Student: The target is a bacterial HicB family protein, with this sequence: MGNYDKYTYKTIWSEEDQEFVGLCEEFPSLSYLNPDRHQAYEGIVNLAKDVILDLKSTDEPIPKPHYLDRLHQLTS

The starting binder is this antibody Fv: VH: EVQLVESGAEVKKPGSSVKVSCKASGYTFTDYAIHWVRQAPGQGLEWMGGIIPIRDTAYYAQKFQGRVTITADESTSTAYMELSSLRSEDTAVYYCARDKESTPGIMEVWGQGTTVTVSS VL: QSALTQPASVSGSLGQSVTISCTGTSSDVGYLRYLSWYQQHPGKAPNLMIYETKRASGVSNRFSGSKSGNTASLTISGLQAEDEADYYCSSMIKYMRRVFGGGTKLTVL

This is the structural model for those sequences.
Amino acid sequence: MGNYDKYTYKTIWSEEDQEFVGLCEEFPSLSYLNPDRHQAYEGIVNLAKDVILDLKSTDEPIPKPHYLDRLHQLTS
Amino acid sequence: EVQLVESGAEVKKPGSSVKVSCKASGYTFTDYAIHWVRQAPGQGLEWMGGIIPIRDTAYYAQKFQGRVTITADESTSTAYMELSSLRSEDTAVYYCARDKESTPGIMEVWGQGTTVTVSS
Amino acid sequence: QSALTQPASVSGSLGQSVTISCTGTSSDVGYLRYLSWYQQHPGKAPNLMIYETKRASGVSNRFSGSKSGNTASLTISGLQAEDEADYYCSSMIKYMRRVFGGGTKLTVL
Repeated sequence: MGNYDKYTYKTIWSEEDQEFVGLCEEFPSLSYLNPDRHQAYEGIVNLAKDVILDLKSTDEPIPKPHYLDRLHQLTS
Repeated sequence: EVQLVESGAEVKKPGSSVKVSCKASGYTFTDYAIHWVRQAPGQGLEWMGGIIPIRDTAYYAQKFQGRVTITADESTSTAYMELSSLRSEDTAVYYCARDKESTPGIMEVWGQGTTVTVSS
Repeated sequence: QSALTQPASVSGSLGQSVTISCTGTSSDVGYLRYLSWYQQHPGKAPNLMIYETKRASGVSNRFSGSKSGNTASLTISGLQAEDEADYYCSSMIKYMRRVFGGGTKLTVL
């Protein structure tokens, strides 16, 4: 089951690109650039959703959300 | 300065394997994906696959699935591409390339290319 | 057959402008995600020229890129002799996986 809502997203500034970069921890080779920070964030979330659908269409593995690993670190 | 330096030219017989190396310098090796792209004489560029070193996860073009293995050695900052069951049509120049910062899949830095000749 | 279609050749005279197209031909390439353009001179490795619609570092402002729907364009204005090269577009087709167009040979007359 794709859990793109539970994935870890962030936005960072790129001085080289002069845009914000939306990133997803579970998909390290994806980014979505936009001059507007909110649109960069929404863009990467939507892109991750599209990528999950593509992977499902070819029966490929879907990344497990990383928050579970962080919970283990907090409780150790 | 960011550099990718590939291993030297190879001459191989059909049915054998070749392993090309790509030594990276000038950046944090694990932060960027490495891609492998080949070009047969007089032909266009053909993406073979790539690897994200920190995840030790490789991805392959469907055409090469089962014949190519891409690996990375973090301790030497070196990526490898091994192509097995060589045929004459595998004669090509093999390039490694590194992703651009913040735009993955955009091949910004290229190795010099490794010529592999497969002849009987 | 490539999922990205480019004309095999284009030509233009010194000082003119030319445009090289790159069209997605399958649903797998979608909206040309992570589109890029590479220039290759004979015997040399490719060089990144355009990523999405932006020039790579050090690339002349004579080079510009655009995309709309399934089609991307590389425009070279003020053609110079050194622009004579092969040009390739590339796009993501699945996570981490990429494809190149067949390439376009630019001849400067």

What is the site like?

Tutor: A target loop from Phe27 to Ser31 lies among hydrophobic residues such as Leu23, Leu47 and Val51. Glu16, Asp17 and Glu19 form one acidic patch, and Asp50, Asp54 and Glu60 another. All structures and outcomes here come from computation, not measurement. Binder residues carry HC or LC for heavy or light chain, and unprefixed residues are the target's. Numbering is sequential along each chain.

Student: What does HC S102N, in CDR-H3, do?

Tutor: It ranks about the same, so serine stays. HC Ser102 hydrogen-bonds to Asp17, whereas asparagine rests against Val21, and both make a backbone hydrogen bond to Ser31. LC Met92 also loses touch with Leu30. The gains and losses may roughly cancel.

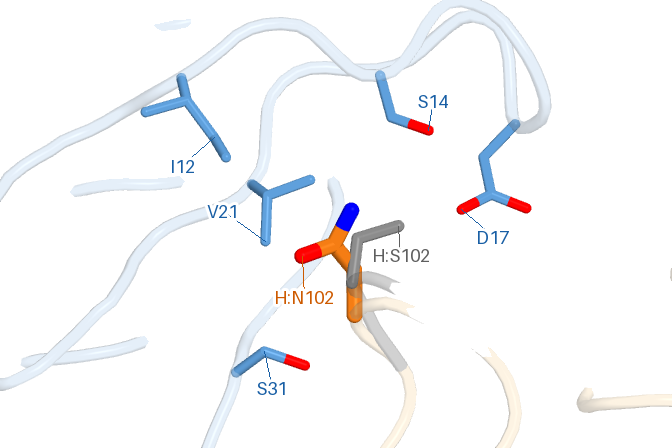
HC S102N near Asp17, Val21 and Ser31, with the old side chain gray, the new one orange and target residues blue. The close-ups each come from a single predicted structure, whose polar contacts are dashed; a bond that most other predictions lack is treated as absent in the text.

Student: How about HC R55A + LC K54H, in CDR-H2 and CDR-L2?

Tutor: The calculation favors the pair, which becomes the current lead. Alanine gives up the arginine's packing on Pro28 and its hydrogen bonds to His66 and the Glu25 backbone. Histidine still lies against Glu19, but a hydrogen bond there replaces the lysine's salt bridge and its bond to the Asp17 backbone. Elsewhere, HC Pro104 gains contact with Leu23 and a backbone hydrogen bond to Ser31, and LC Lys94 bonds to Thr58. The binder may settle better overall, though neither swap can be credited alone.

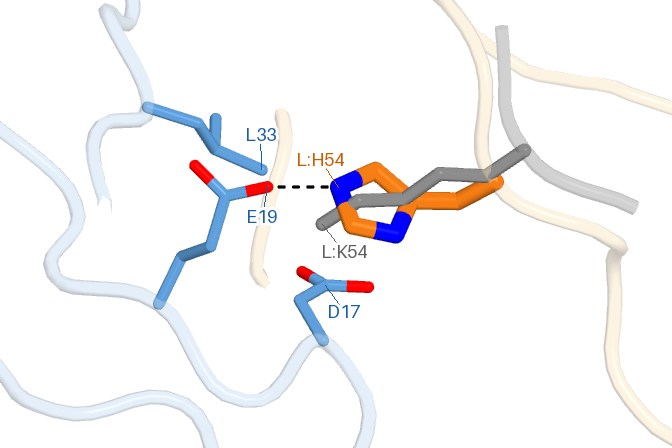
LC K54H beside Asp17, Glu19 and Leu33.

Student: And HC S102D?

Tutor: It ranks far lower and is dropped. Serine hydrogen-bonds to Asp17, but with aspartate the binder cannot be placed reliably. Since the similarly sized asparagine is tolerated, negative charge beside the acidic patch is the likely problem.

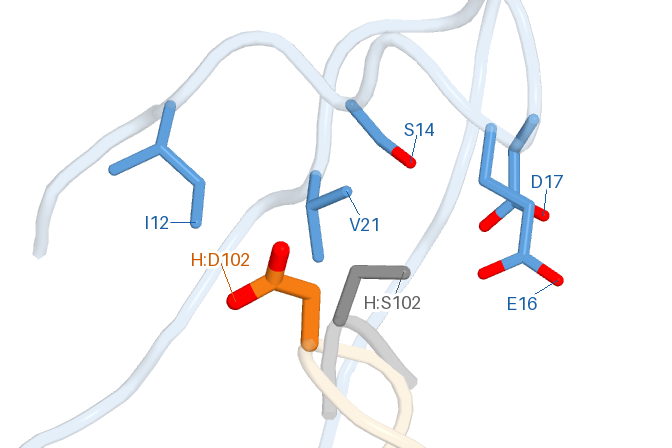
HC S102D near Ser14, Glu16 and Asp17.

Student: What happens with LC Y31K, in CDR-L1?

Tutor: It is superior by the score and joins the current lead. Tyrosine has no lasting contact with the target, while lysine forms a salt bridge with Asp50. LC Lys94 also gains packing against Leu55. A long, positive side chain seems to suit this acidic stretch of helix.

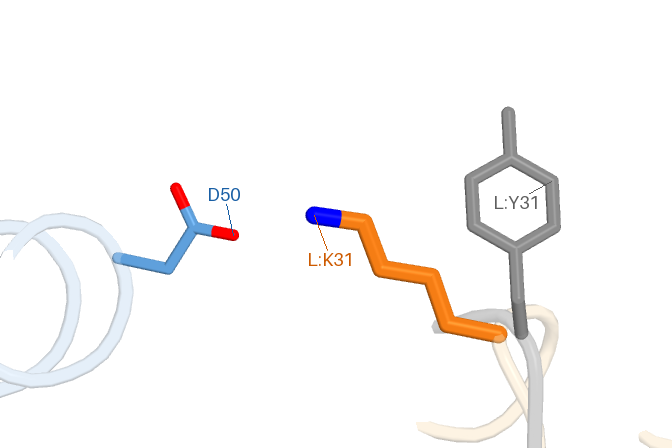
LC Y31K with Asp50.

Student: What about HC K100H + LC H54W, in CDR-H3 and CDR-L2?

Tutor: The calculation strongly disfavors them. In the current lead, HC Lys100 forms a salt bridge with Glu16, and LC His54 lies against Asp17 and Glu19, hydrogen-bonding to the latter. The variant has no dependable modelled arrangement. Lost charge or tryptophan's bulk could be responsible, but this round cannot separate them.

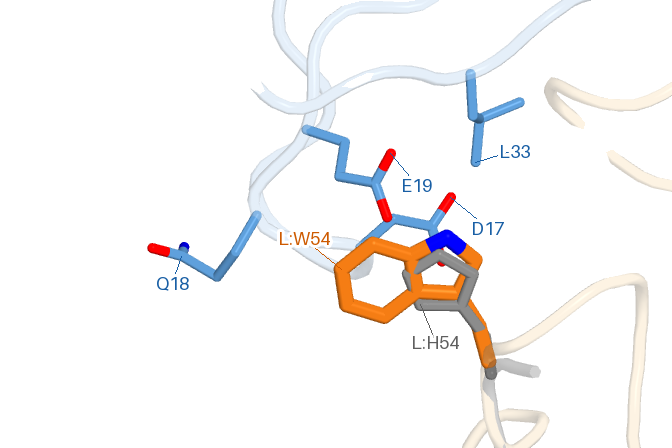
LC H54W, laid onto the earlier design's pose, near Asp17, Gln18 and Glu19.

Student: And HC K100E by itself?

Tutor: That ranks lower, so lysine stays. The salt bridge with Glu16 gives way to neighboring negative charges, which presumably repel. HC Glu108 is no longer close to Glu16, but any relief seems insufficient, and LC Met96 loses contact with Ser29.

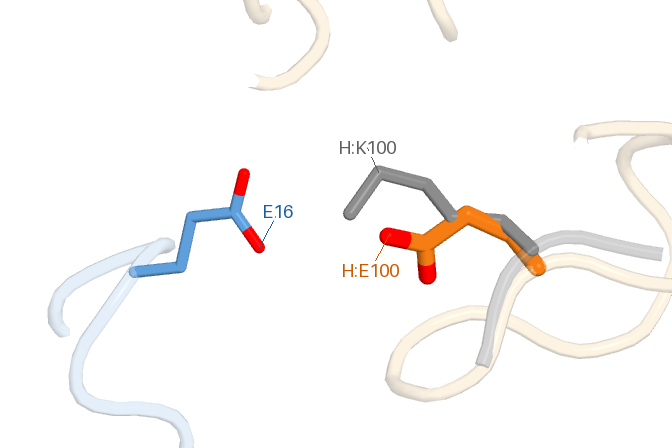
HC K100E with Glu16.

Student: How does LC Y34F fare, in CDR-L1?

Tutor: It ranks higher and is carried forward. Phenylalanine keeps the ring's packing against Leu30, Ser31 and Leu47 but drops the hydrogen bond to the Ser31 backbone, and LC Met96 leaves Ser29. These contacts do not explain the gain. Perhaps burying a hydroxyl among leucines costs more than its bond repays.

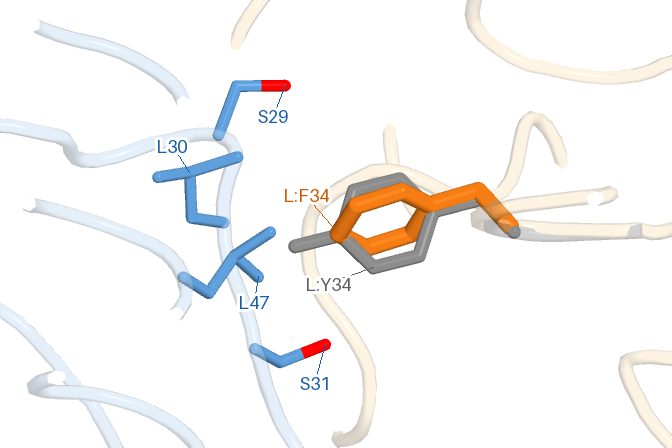
LC Y34F with Leu30, Ser31 and Leu47.

Student: What does HC P104V do, in CDR-H3?

Tutor: It is expected to hurt badly and is not kept. Proline sits against Leu23 and Ser29, with its backbone bonded to Ser31, whereas valine yields no trustworthy pose. Both are nonpolar and similar in size, so proline's shape or its restraint of the loop probably matters.

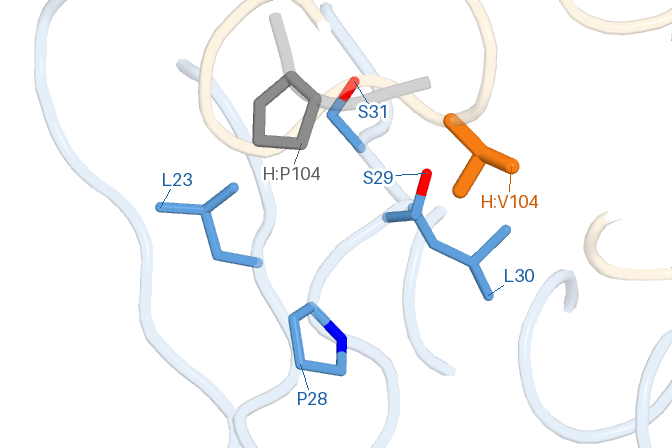
HC P104V, laid onto the earlier design's pose, near Leu23, Ser29 and Ser31.

Student: And HC A33H + HC K100H, pairing CDR-H1 with CDR-H3?

Tutor: That variant is far inferior by the score. HC Ala33 only grazes Ser29, while histidine packs against it. HC His100 merely brushes Glu16 and Asp17, without the salt bridge. HC Ser102 trades Glu16 for Val21 and Ser31, HC Thr103 leaves Leu33, HC Glu101 nears the like-charged Glu16, and HC Asp99 loses a hydrogen bond to Ser29. Crowding at Ser29 and lost charge are both plausible causes.

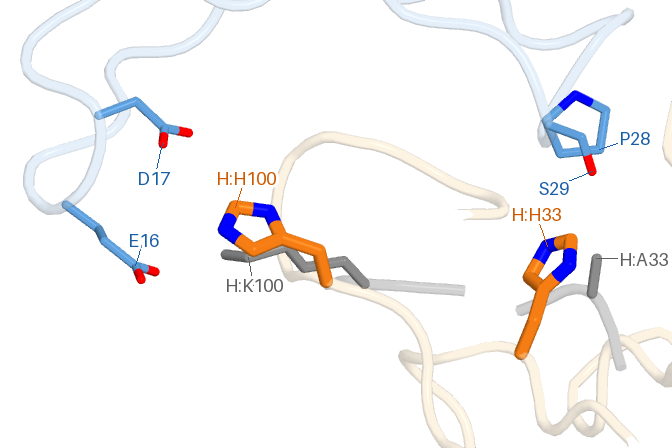
HC A33H + HC K100H with Glu16, Asp17, Pro28 and Ser29.

Student: What about HC P104Y?

Tutor: It ranks far below the current lead. Tyrosine touches Ser29 and bonds to it backbone to backbone, but proline's contacts with Leu23 and Ser31 disappear and the binder shifts. HC Ile52 leaves Pro28, and HC Asp99 loses Ser29. A new salt bridge from HC Lys100 to Asp17 does not compensate. As with valine, the loop appears to need proline's geometry.

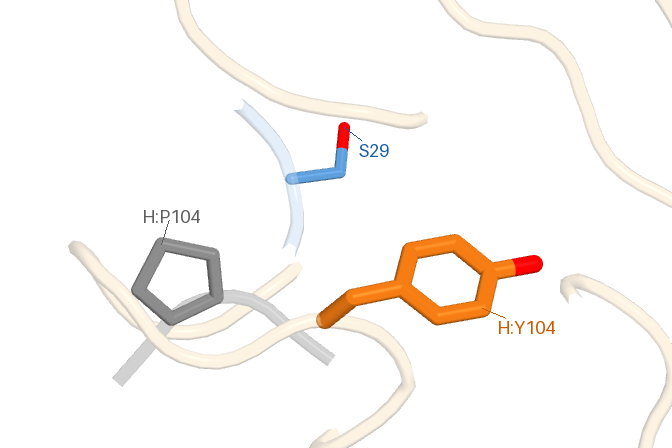
HC P104Y beside Ser29, with the old binder laid onto the new pose.

Student: How does LC Y95F do, in CDR-L3?

Tutor: The calculation disfavors it, so tyrosine stays. The ring still meets Phe27, Ser29, Leu30 and Val51, but the hydrogen bond to the Ser29 backbone is gone. New contacts from HC Thr103 to Asp17 and LC Arg33 to Leu47 do not offset that. Unlike the hydroxyl of LC Tyr34, this one seems to earn its place.

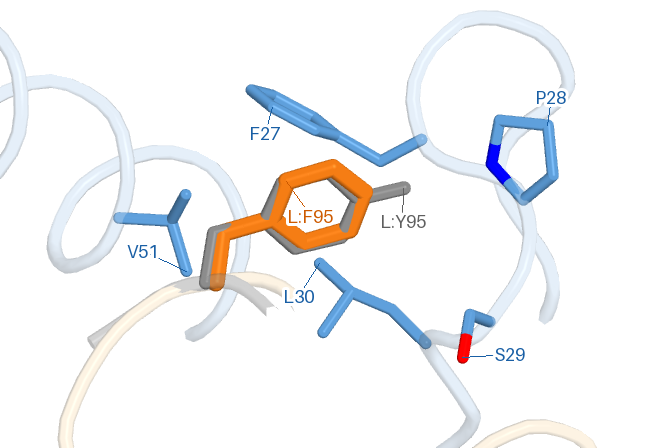
LC Y95F with Phe27, Ser29, Leu30 and Val51.

Student: And HC D99S, in CDR-H3?

Tutor: By the score it is much inferior. Aspartate hydrogen-bonds to Ser29, while the shorter serine makes no stable target contact. HC Ser102, HC Thr103 and HC Pro104 lose Glu16, Leu33 and Leu23 respectively, although other contacts appear, including HC Lys100 with Asp17. This suggests that aspartate helps position the whole loop.

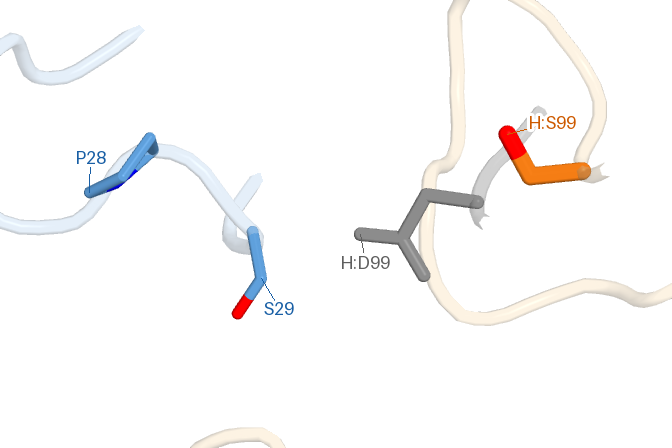
HC D99S with Pro28 and Ser29.

Student: What does LC H54N change?

Tutor: The ranking is essentially level, and histidine stays. Asparagine keeps the hydrogen bond to Glu19 without histidine's packing on Asp17 and Glu19, and contacts elsewhere adjust, with LC Met96 regaining Ser29. A polar partner for Glu19 may be enough here.

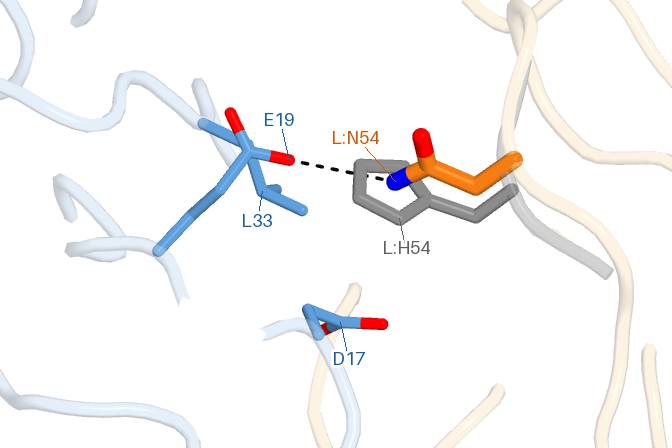
LC H54N beside Asp17, Glu19 and Leu33.

Student: How about LC Y95L?

Tutor: It is heavily disfavored by the calculation. Tyrosine nestles against the target loop and Val51 and bonds to Ser29, but the leucine variant's placement is too uncertain to describe. Since phenylalanine costs less, the aromatic ring probably contributes something that a branched hydrophobic side chain cannot.

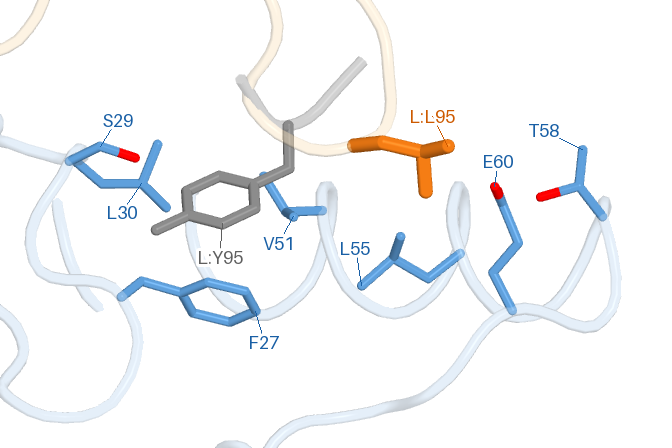
LC Y95L with Phe27, Ser29, Leu30 and Val51.

Student: And HC D99S + LC Y95N?

Tutor: Together they rank far lower. Both hydrogen bonds to Ser29 vanish, and HC Ser99 finds no steady partner. Asparagine leaves tyrosine's site for Asp54, Leu55 and Glu60, hydrogen-bonding to Thr58, Glu60 and the Leu55 backbone. HC Pro104 also loses Leu23 and Ser31. HC D99S is very costly alone, so asparagine's share is unclear, but its new bonds bring no rescue.

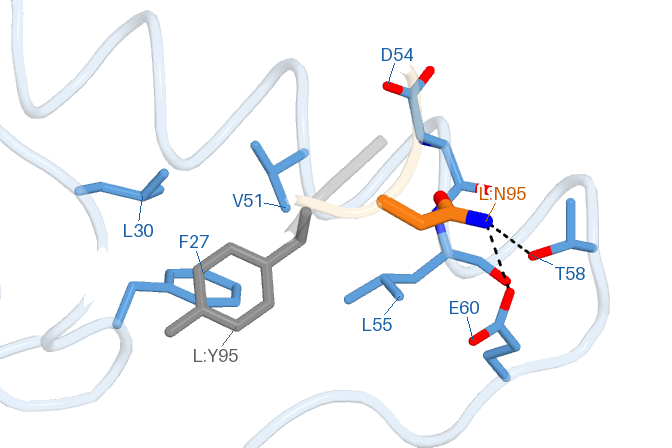
LC Y95N with Asp54, Leu55, Thr58 and Glu60.

Student: Which design is best overall?

Tutor: The one carrying HC R55A + LC Y31K + LC Y34F + LC K54H. It ranks far above the start, and its interface is predicted with confidence. Its sequence is: VH: EVQLVESGAEVKKPGSSVKVSCKASGYTFTDYAIHWVRQAPGQGLEWMGGIIPIADTAYYAQKFQGRVTITADESTSTAYMELSSLRSEDTAVYYCARDKESTPGIMEVWGQGTTVTVSS VL: QSALTQPASVSGSLGQSVTISCTGTSSDVGKLRFLSWYQQHPGKAPNLMIYETHRASGVSNRFSGSKSGNTASLTISGLQAEDEADYYCSSMIKYMRRVFGGGTKLTVL

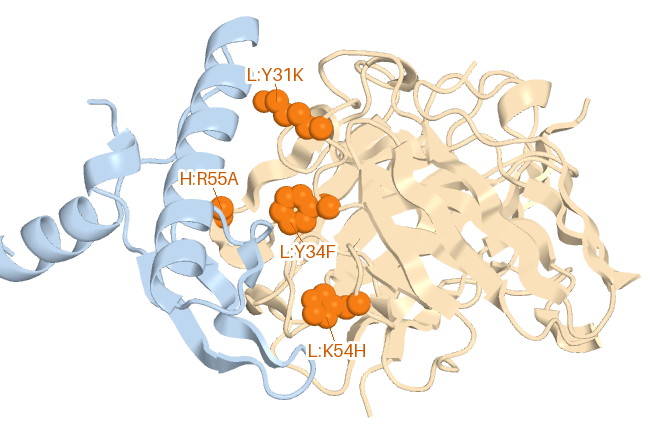
The whole final complex, with the target pale blue, the binder pale orange and side chains that differ from the start as orange spheres.

Student: So what does this target want from a binder?

Tutor: The predictions favor a precise fit around Ser29, with HC Asp99 hydrogen-bonding to it, rigid HC Pro104 beside it, and LC Tyr95 supplying both ring and hydroxyl. Against Leu30 and Leu47, they prefer the plain ring of LC Phe34.

At the acidic patches they favor positive or neutral polar partners: HC Lys100 for Glu16, serine or asparagine at HC 102, and histidine or asparagine at LC 54 for Glu19. LC Lys31 is favored too, although its bridge to Asp50 is not among the final model's steady contacts. HC Ala55 is supported only as part of a pair.

The calculations argue against adding negative charge at HC 100 or HC 102, replacing the proline, or giving up the hydrogen bonds to Ser29, even when new contacts appear elsewhere.